Student: The target is the molybdopterin synthase sulfur carrier subunit from Obtectomera.

Target sequence: MQTQQVRRRGYNMEIEHGVPVKLIFFAQSRELAGVRQTTINLPTKIAYQQLLNLIANRYNLESIKNNILLAKNEEVISDNCDIELRESDNIAVIPPLSGG

Starting binder: DVIKFVKSALQFFEFIMKEIGKGKYSSAVPVRLRIATRIEESLEEYYEILKNMSPDDENREEILRLLRIAIKLAKKLKKALKKVLKQQ

Predicted starting complex, target first:
Amino acid sequence: MQTQQVRRRGYNMEIEHGVPVKLIFFAQSRELAGVRQTTINLPTKIAYQQLLNLIANRYNLESIKNNILLAKNEEVISDNCDIELRESDNIAVIPPLSGG
Amino acid sequence: DVIKFVKSALQFFEFIMKEIGKGKYSSAVPVRLRIATRIEESLEEYYEILKNMSPDDENREEILRLLRIAIKLAKKLKKALKKVLKQQ
């Protein structure tokens, strides 16, 4: 398995472990973020609020942040739990009901 | 509007899930279970209709994903409500 050496080299260049996770944006969150989906490296364990703050800051969602729902692999995430992330996980960034 | 319906369903389901997590049980549990069941049935009908339309529309795939998320939350909520009902 040749990919192990590449992954180890990537991890050695960064102090903190991260895994590639796909973010998927919808409707208002897509319009604000400017993309339908993207892949970013995230810590394998992260608190819900930390993940939400990171996404909102990086993808221009601060104005709707407190009303966003996050779903991991199509299951809504509880906002009072730590989140465990694995390579190739999907996070849906669902915006609030709004008049536009 | 399917997207508006799905987002309303998600908000309703999440609200009830939070109430259950607080341990505050309502005498409305059987009614809430029936409402969640009816909403899930509507979500599944929308899903089947959209699934059988042309697969080339990327808005279709977006809506199908939202429907899957809502259906999964509906099933989780129904399971939680059934557990509460059996404890009463």

Every structure and outcome here is a computed prediction, not a laboratory measurement.

Is the binder mutation Ile69Val harmful or helpful?

Tutor: Very harmful, the prediction says. Ile69, on the binder's third helix, rests against the target's Ala71, Glu74 and Ile94. With valine, no reliable bound arrangement emerges. Valine is only one carbon smaller, so this spot probably demands a close fit. The starting design remains the baseline.

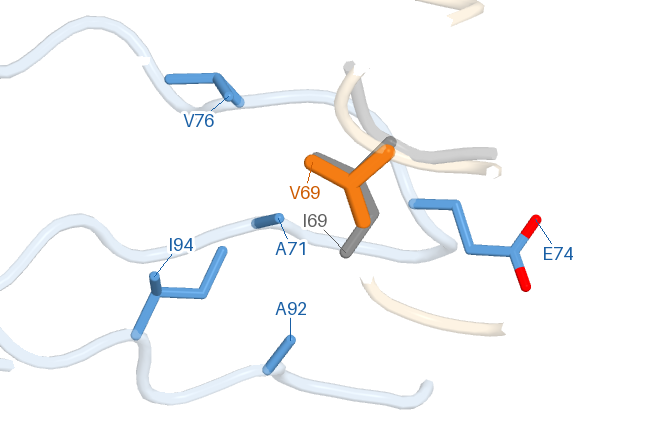
Ile69Val beside the target's Ala71, Glu74 and Ile94, with the old side chain gray, the new one orange and target residues blue. Throughout, dashed lines are the polar contacts of just the one model drawn; some don't hold up in repeat predictions, and the text doesn't count them.

Student: Is Leu73Trp a gain or a loss for binding?

Tutor: A predicted loss. Leu73, a turn further along, touches the target's Val76. Tryptophan keeps that contact and also reaches the target's Leu69, but its double ring may be too bulky to settle comfortably. Leucine stays.

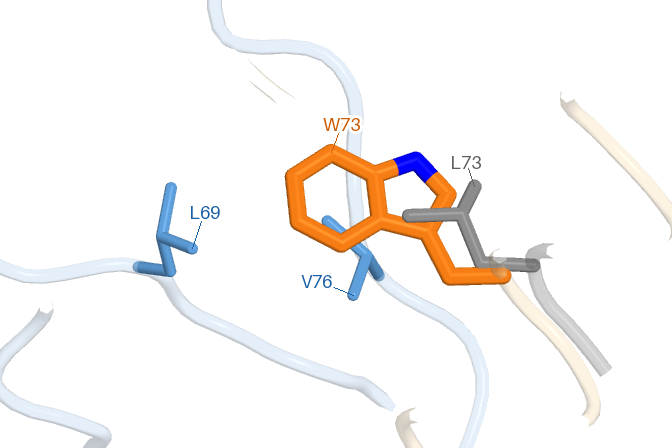
Leu73Trp with the target's Leu69 and Val76.

Student: Which way does Arg68Asn shift affinity?

Tutor: Downward, as modelled. Arg68, also on the third helix, forms a salt bridge with the target's Glu74. Asparagine offers a hydrogen bond instead, and the binder's Arg65 loses its own bridge to Glu74. That acidic residue seems to favor a positive partner here, so we keep arginine.

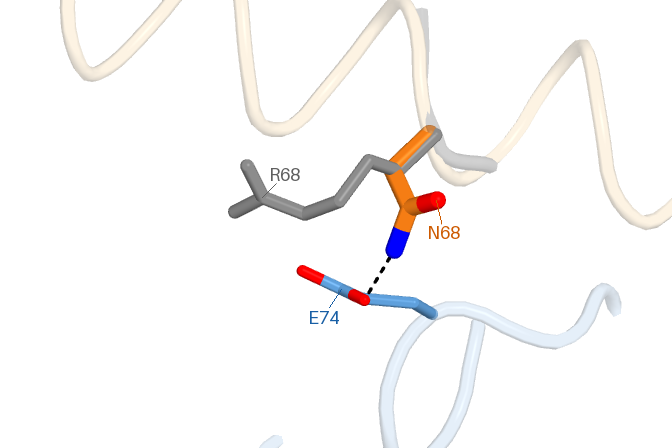
Arg68Asn with the target's Glu74.

Student: True or false: Glu62Trp costs the binder some binding.

Tutor: True, binding is predicted to weaken. Glu62, earlier in that helix, touches the target's Phe26 and pairs with Arg30. Tryptophan lies against Ile24, Phe26 and Arg36 but gives up the salt bridge. A large, mostly nonpolar ring may be a poor match for a site bordered by arginines. The baseline stands.

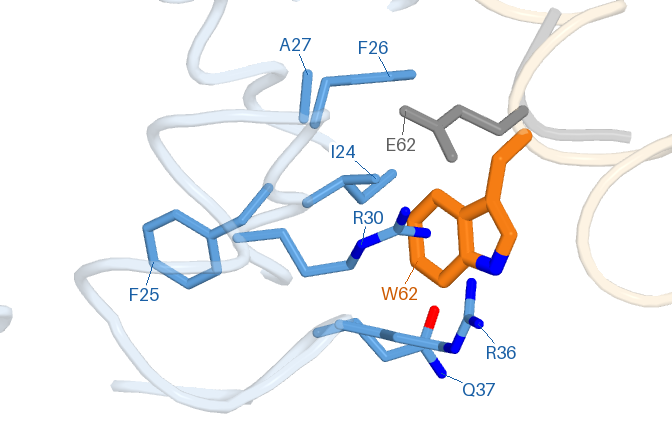
Glu62Trp among the target's Ile24, Phe26, Arg30 and Arg36.

Student: Does Ile3Glu hurt or help?

Tutor: It is predicted to help. Ile3, near the start of the first helix, has no consistent contact with the target, and glutamate merely grazes the target's Ala27, so contacts don't explain the gain. A negative charge may suit the target's nearby Arg30, or the helix's own amino end. This design becomes the baseline.

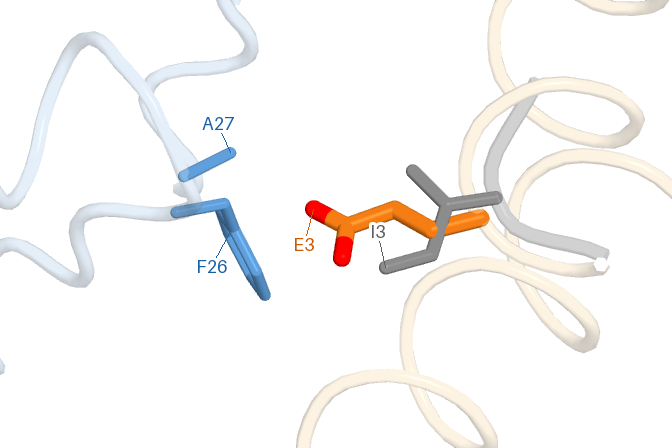
Ile3Glu near the target's Phe26 and Ala27.

Student: Would you call Leu73Ala a gain or a loss?

Tutor: Seemingly neither; the prediction is a wash. Alanine hardly reaches the target's Val76, where leucine sat firmly, which suggests that this contact contributes little. The baseline keeps leucine.

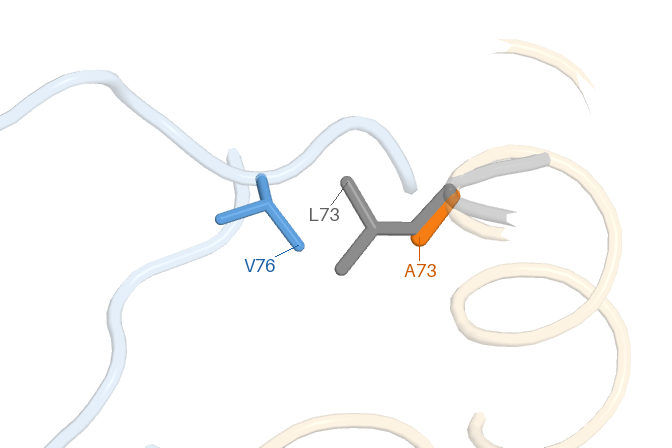
Leu73Ala with the target's Val76.

Student: Predict the direction in which Ile69Leu moves affinity.

Tutor: Sharply downward, in the prediction. As with valine, no dependable complex is found. Leucine matches isoleucine in size but branches one carbon further out, so the site formed by the target's Ala71, Glu74 and Ile94 appears to select shape as well as volume. Isoleucine stays.

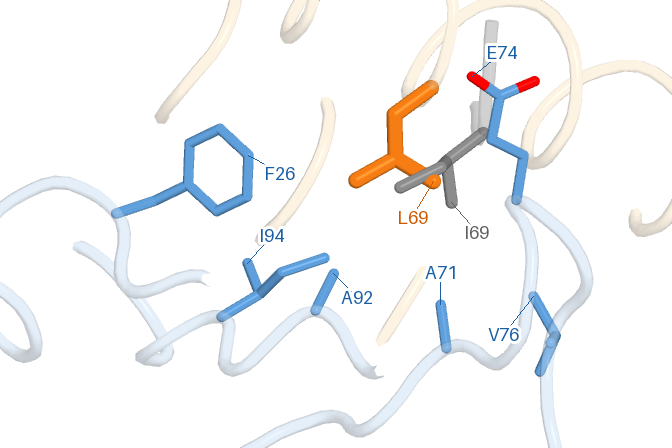
Ile69Leu with the target's Ala71, Glu74 and Ile94.

Student: True or false: Glu14Met, Lys18Arg and Leu66Tyr together cost binding.

Tutor: True, a loss is expected. On the first helix, Met14 keeps glutamate's contact with the target's Leu69 and adds Val76, while Arg18 loses lysine's salt bridge to Asp79 and only brushes Leu69. On the third, Tyr66 meets the target's Phe26 and Ile94 as leucine did. The binder's Glu3 also gains a bridge to Arg30. The lost Asp79 pairing or crowding by tyrosine could be responsible, but we can't separate them. None is kept.

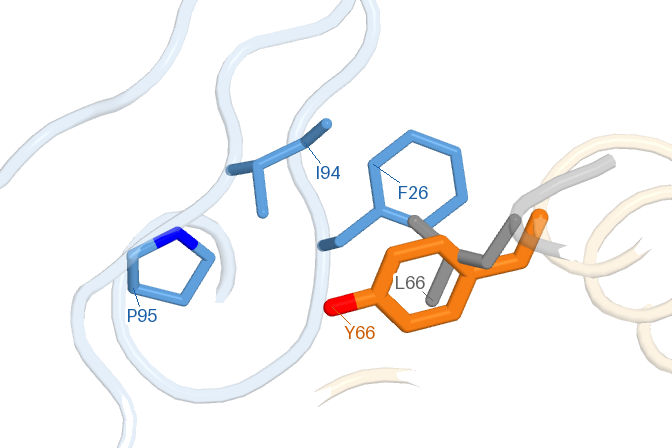
Leu66Tyr with the target's Phe26, Ile94 and Pro95.

Student: Are Ser8Asp, Glu14Leu and Leu66Asp together harmful or helpful?

Tutor: Very harmful, by prediction, with no trustworthy placement on the target. In the baseline, Ser8 on the first helix skims the target's Leu97, Glu14 touches its Leu69, and Leu66 covers Phe26 and Ile94. Burying aspartate against those last two would be costly, making it a plausible cause, though it isn't isolated. All three are dropped.

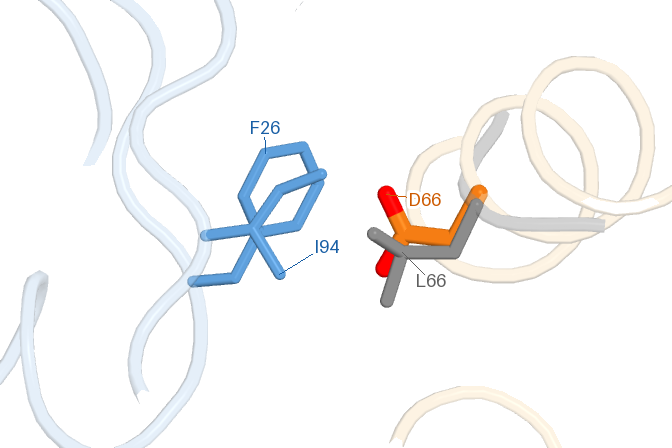
Leu66Asp, laid onto the baseline's pose, with the target's Phe26 and Ile94.

Student: Is Leu66Ile alone a gain or a loss?

Tutor: A computed loss. Isoleucine no longer contacts the target's Phe26 and scarcely meets Ile94. Branching nearer the backbone probably leaves it less able to cover this hydrophobic patch. Leucine stays.

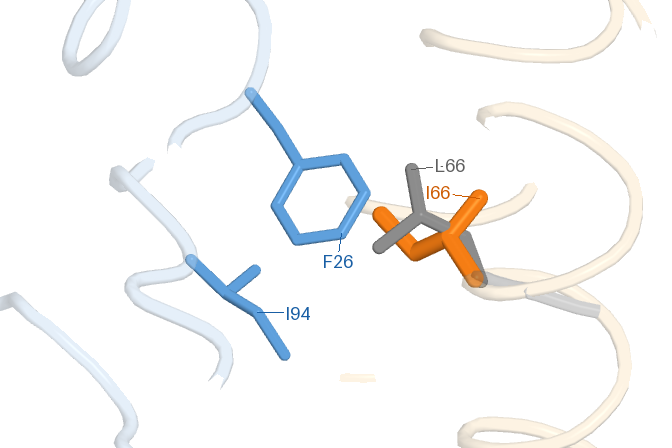
Leu66Ile with the target's Phe26 and Ile94.

Student: Where does Arg65Leu take affinity?

Tutor: Upward; predicted affinity rises. Arg65, on the third helix, lies against the target's Ile24, Phe26 and Glu74, with a salt bridge to the last. Leucine touches the same residues without the bridge, and the binder's Glu58 loses its hold on Arg36. A compact nonpolar side chain presumably suits Ile24 and Phe26 well enough to outweigh both losses. This is the new baseline.

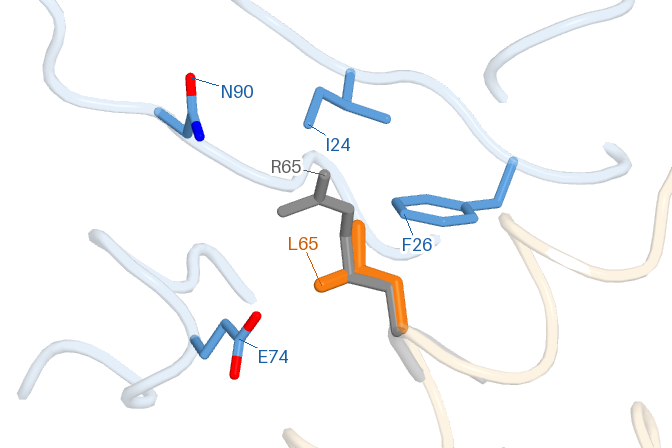
Arg65Leu with the target's Ile24, Phe26 and Glu74.

Student: True or false: going on to Leu65Phe costs binding.

Tutor: True, according to the prediction. Phenylalanine keeps leucine's contacts and adds the target's Ala92. The binder's Glu58 regains its bridge to Arg36, while Asn59 loses its hydrogen bond there. The ring may be too large for the space, despite touching more. We retain Leu65.

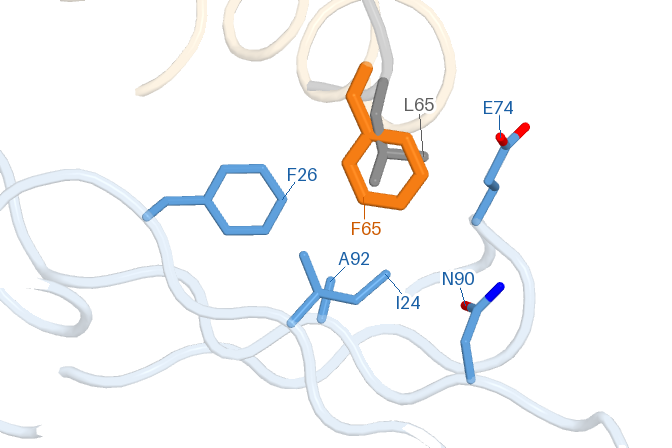
Leu65Phe with the target's Ile24, Phe26, Glu74 and Ala92.

Student: Is Arg68Ile harmful or helpful?

Tutor: Harmful, as modelled. Isoleucine touches the target's Glu74 but cannot pair with its charge. Elsewhere, the binder's Gln11 settles against Leu97 and Glu58 bridges to Arg36, apparently without making up the difference. Arg68 stays.

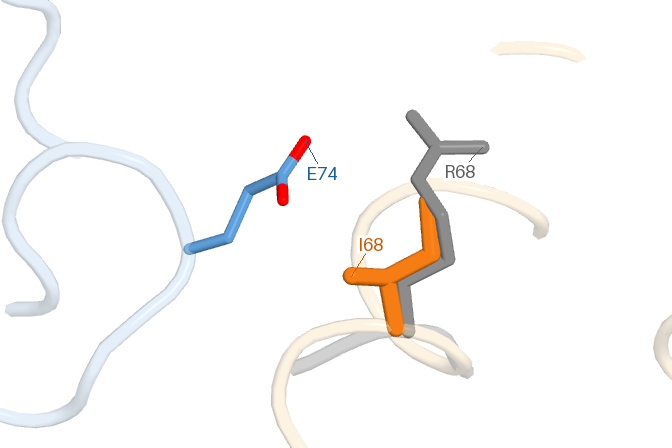
Arg68Ile with the target's Glu74.

Student: Is Gln11His a gain or a loss?

Tutor: A predicted gain. In the baseline, Gln11 on the first helix only grazes the target's Leu97. Histidine nestles against the target's Leu69, Pro96 and Leu97 and hydrogen-bonds to the backbone of Pro95. The binder's Lys7 loosens from Leu97, and Glu58 bridges to Arg36. A flat ring that also donates a hydrogen bond seems well suited to this proline-rich loop. His11 joins the baseline.

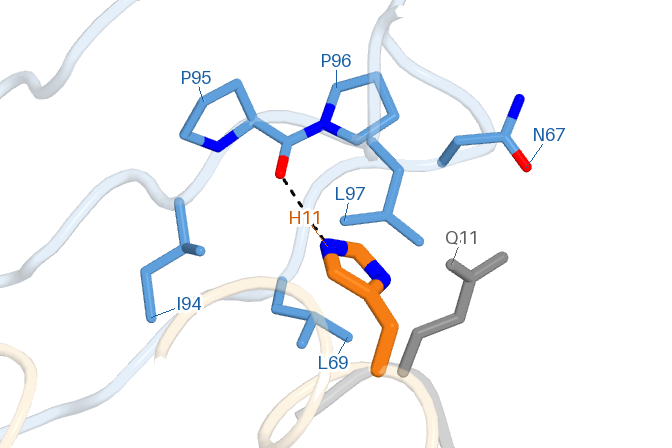
Gln11His with the target's Leu69, Pro95, Pro96 and Leu97.

Student: Which way does Arg68Tyr move affinity?

Tutor: Steeply downward, the prediction says. Tyrosine touches the target's Glu74 without a salt bridge, and the binder's Lys72 abandons Glu74 for Glu75. Glu74 thus loses both positive partners, which may explain the size of the drop. Arginine stays again.

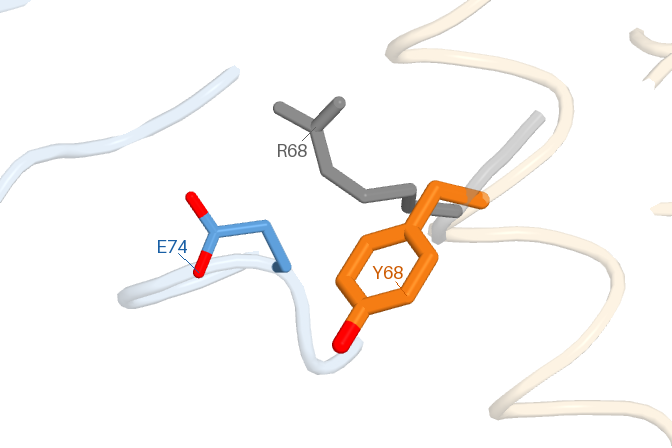
Arg68Tyr with the target's Glu74.

Student: True or false: Asn59Asp costs binding.

Tutor: False; predicted binding is about the same. Asn59, early in the third helix, hydrogen-bonds to the target's Arg36, and aspartate turns that into a salt bridge. Perhaps another charge adds little because the binder's Glu58 and Glu62 already pair with that arginine. The baseline keeps asparagine.

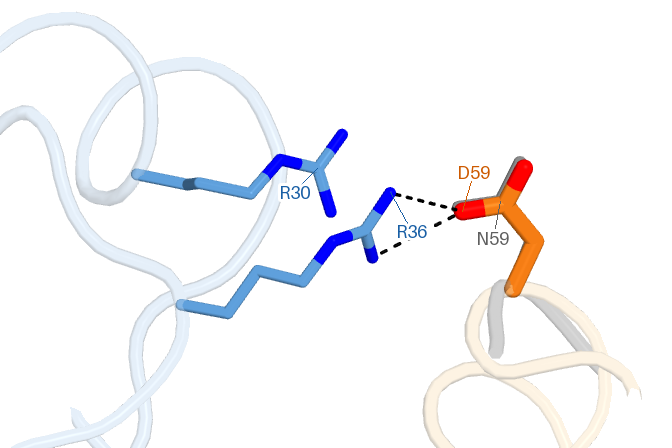
Asn59Asp with the target's Arg30 and Arg36.

Student: Do Lys7Ile, Glu62Gln and Leu73Tyr together hurt or help?

Tutor: They are predicted to help. Lys7 only skims the target's Ala27 and the stretch from Pro95 to Leu97, whereas Ile7 sits against Ile94 and Pro95. Gln62 gives up glutamate's Phe26 contact and its bridges to Arg30 and Arg36, but touches Ile24 and Arg36 and hydrogen-bonds to Arg36's side chain and backbone. Tyr73 meets Val76, as leucine did.

Meanwhile, the binder's Glu3 pairs with Arg30 and settles on Ala27, hydrogen-bonding to its backbone, and Ile69 loses contact with Ile94. No single mutation can take the credit, and all three are carried forward.

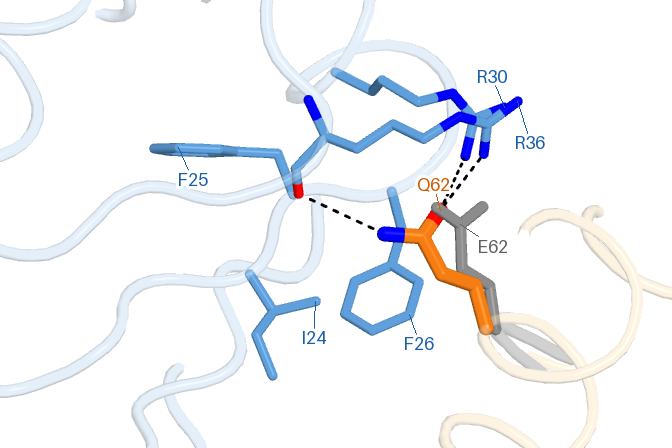
Glu62Gln with the target's Ile24, Phe26, Arg30 and Arg36.

Student: Which design comes out best overall?

Tutor: That one, carrying Ile3Glu, Lys7Ile, Gln11His, Glu62Gln, Arg65Leu and Leu73Tyr. It is predicted to bind far better than the start, with a confidently modelled interface.

Final binder: DVEKFVISALHFFEFIMKEIGKGKYSSAVPVRLRIATRIEESLEEYYEILKNMSPDDENREQILLLLRIAIKYAKKLKKALKKVLKQQ

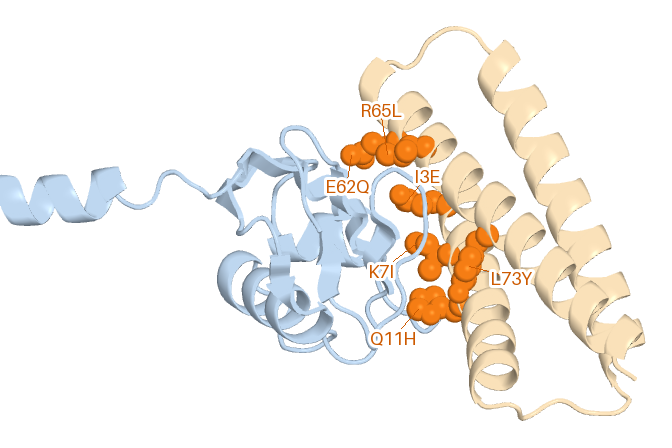
The whole final complex, with the target pale blue, the binder pale orange and side chains that differ from the start as orange spheres.

Student: What does this target want from a binder?

Tutor: The predictions favor closely fitted nonpolar side chains over the target's Ile24, Phe26, Ala71 and Ile94. That means leucine at binder positions 65 and 66 and especially isoleucine at 69, with Ile7 and Leu10 also covering Ile94. Histidine is favored at 11, against the proline loop.

Around that center, they favor charged and polar partners. Arg68 and Lys72 pair with the target's Glu74, Lys18 with Asp79, and Glu3 with Arg30, while Glu58, Asn59 and Gln62 engage Arg36. Of these, Arg68 and Glu3 have the clearest support from single mutations. Position 73 is more forgiving, tolerating alanine and holding tyrosine in the best design.

They argue against removing the charge at 68, swapping even similar side chains into 66 or 69, and introducing tryptophan at 62 or 73 or phenylalanine at 65. On this surface, a good fit appears to matter more than touching extra residues.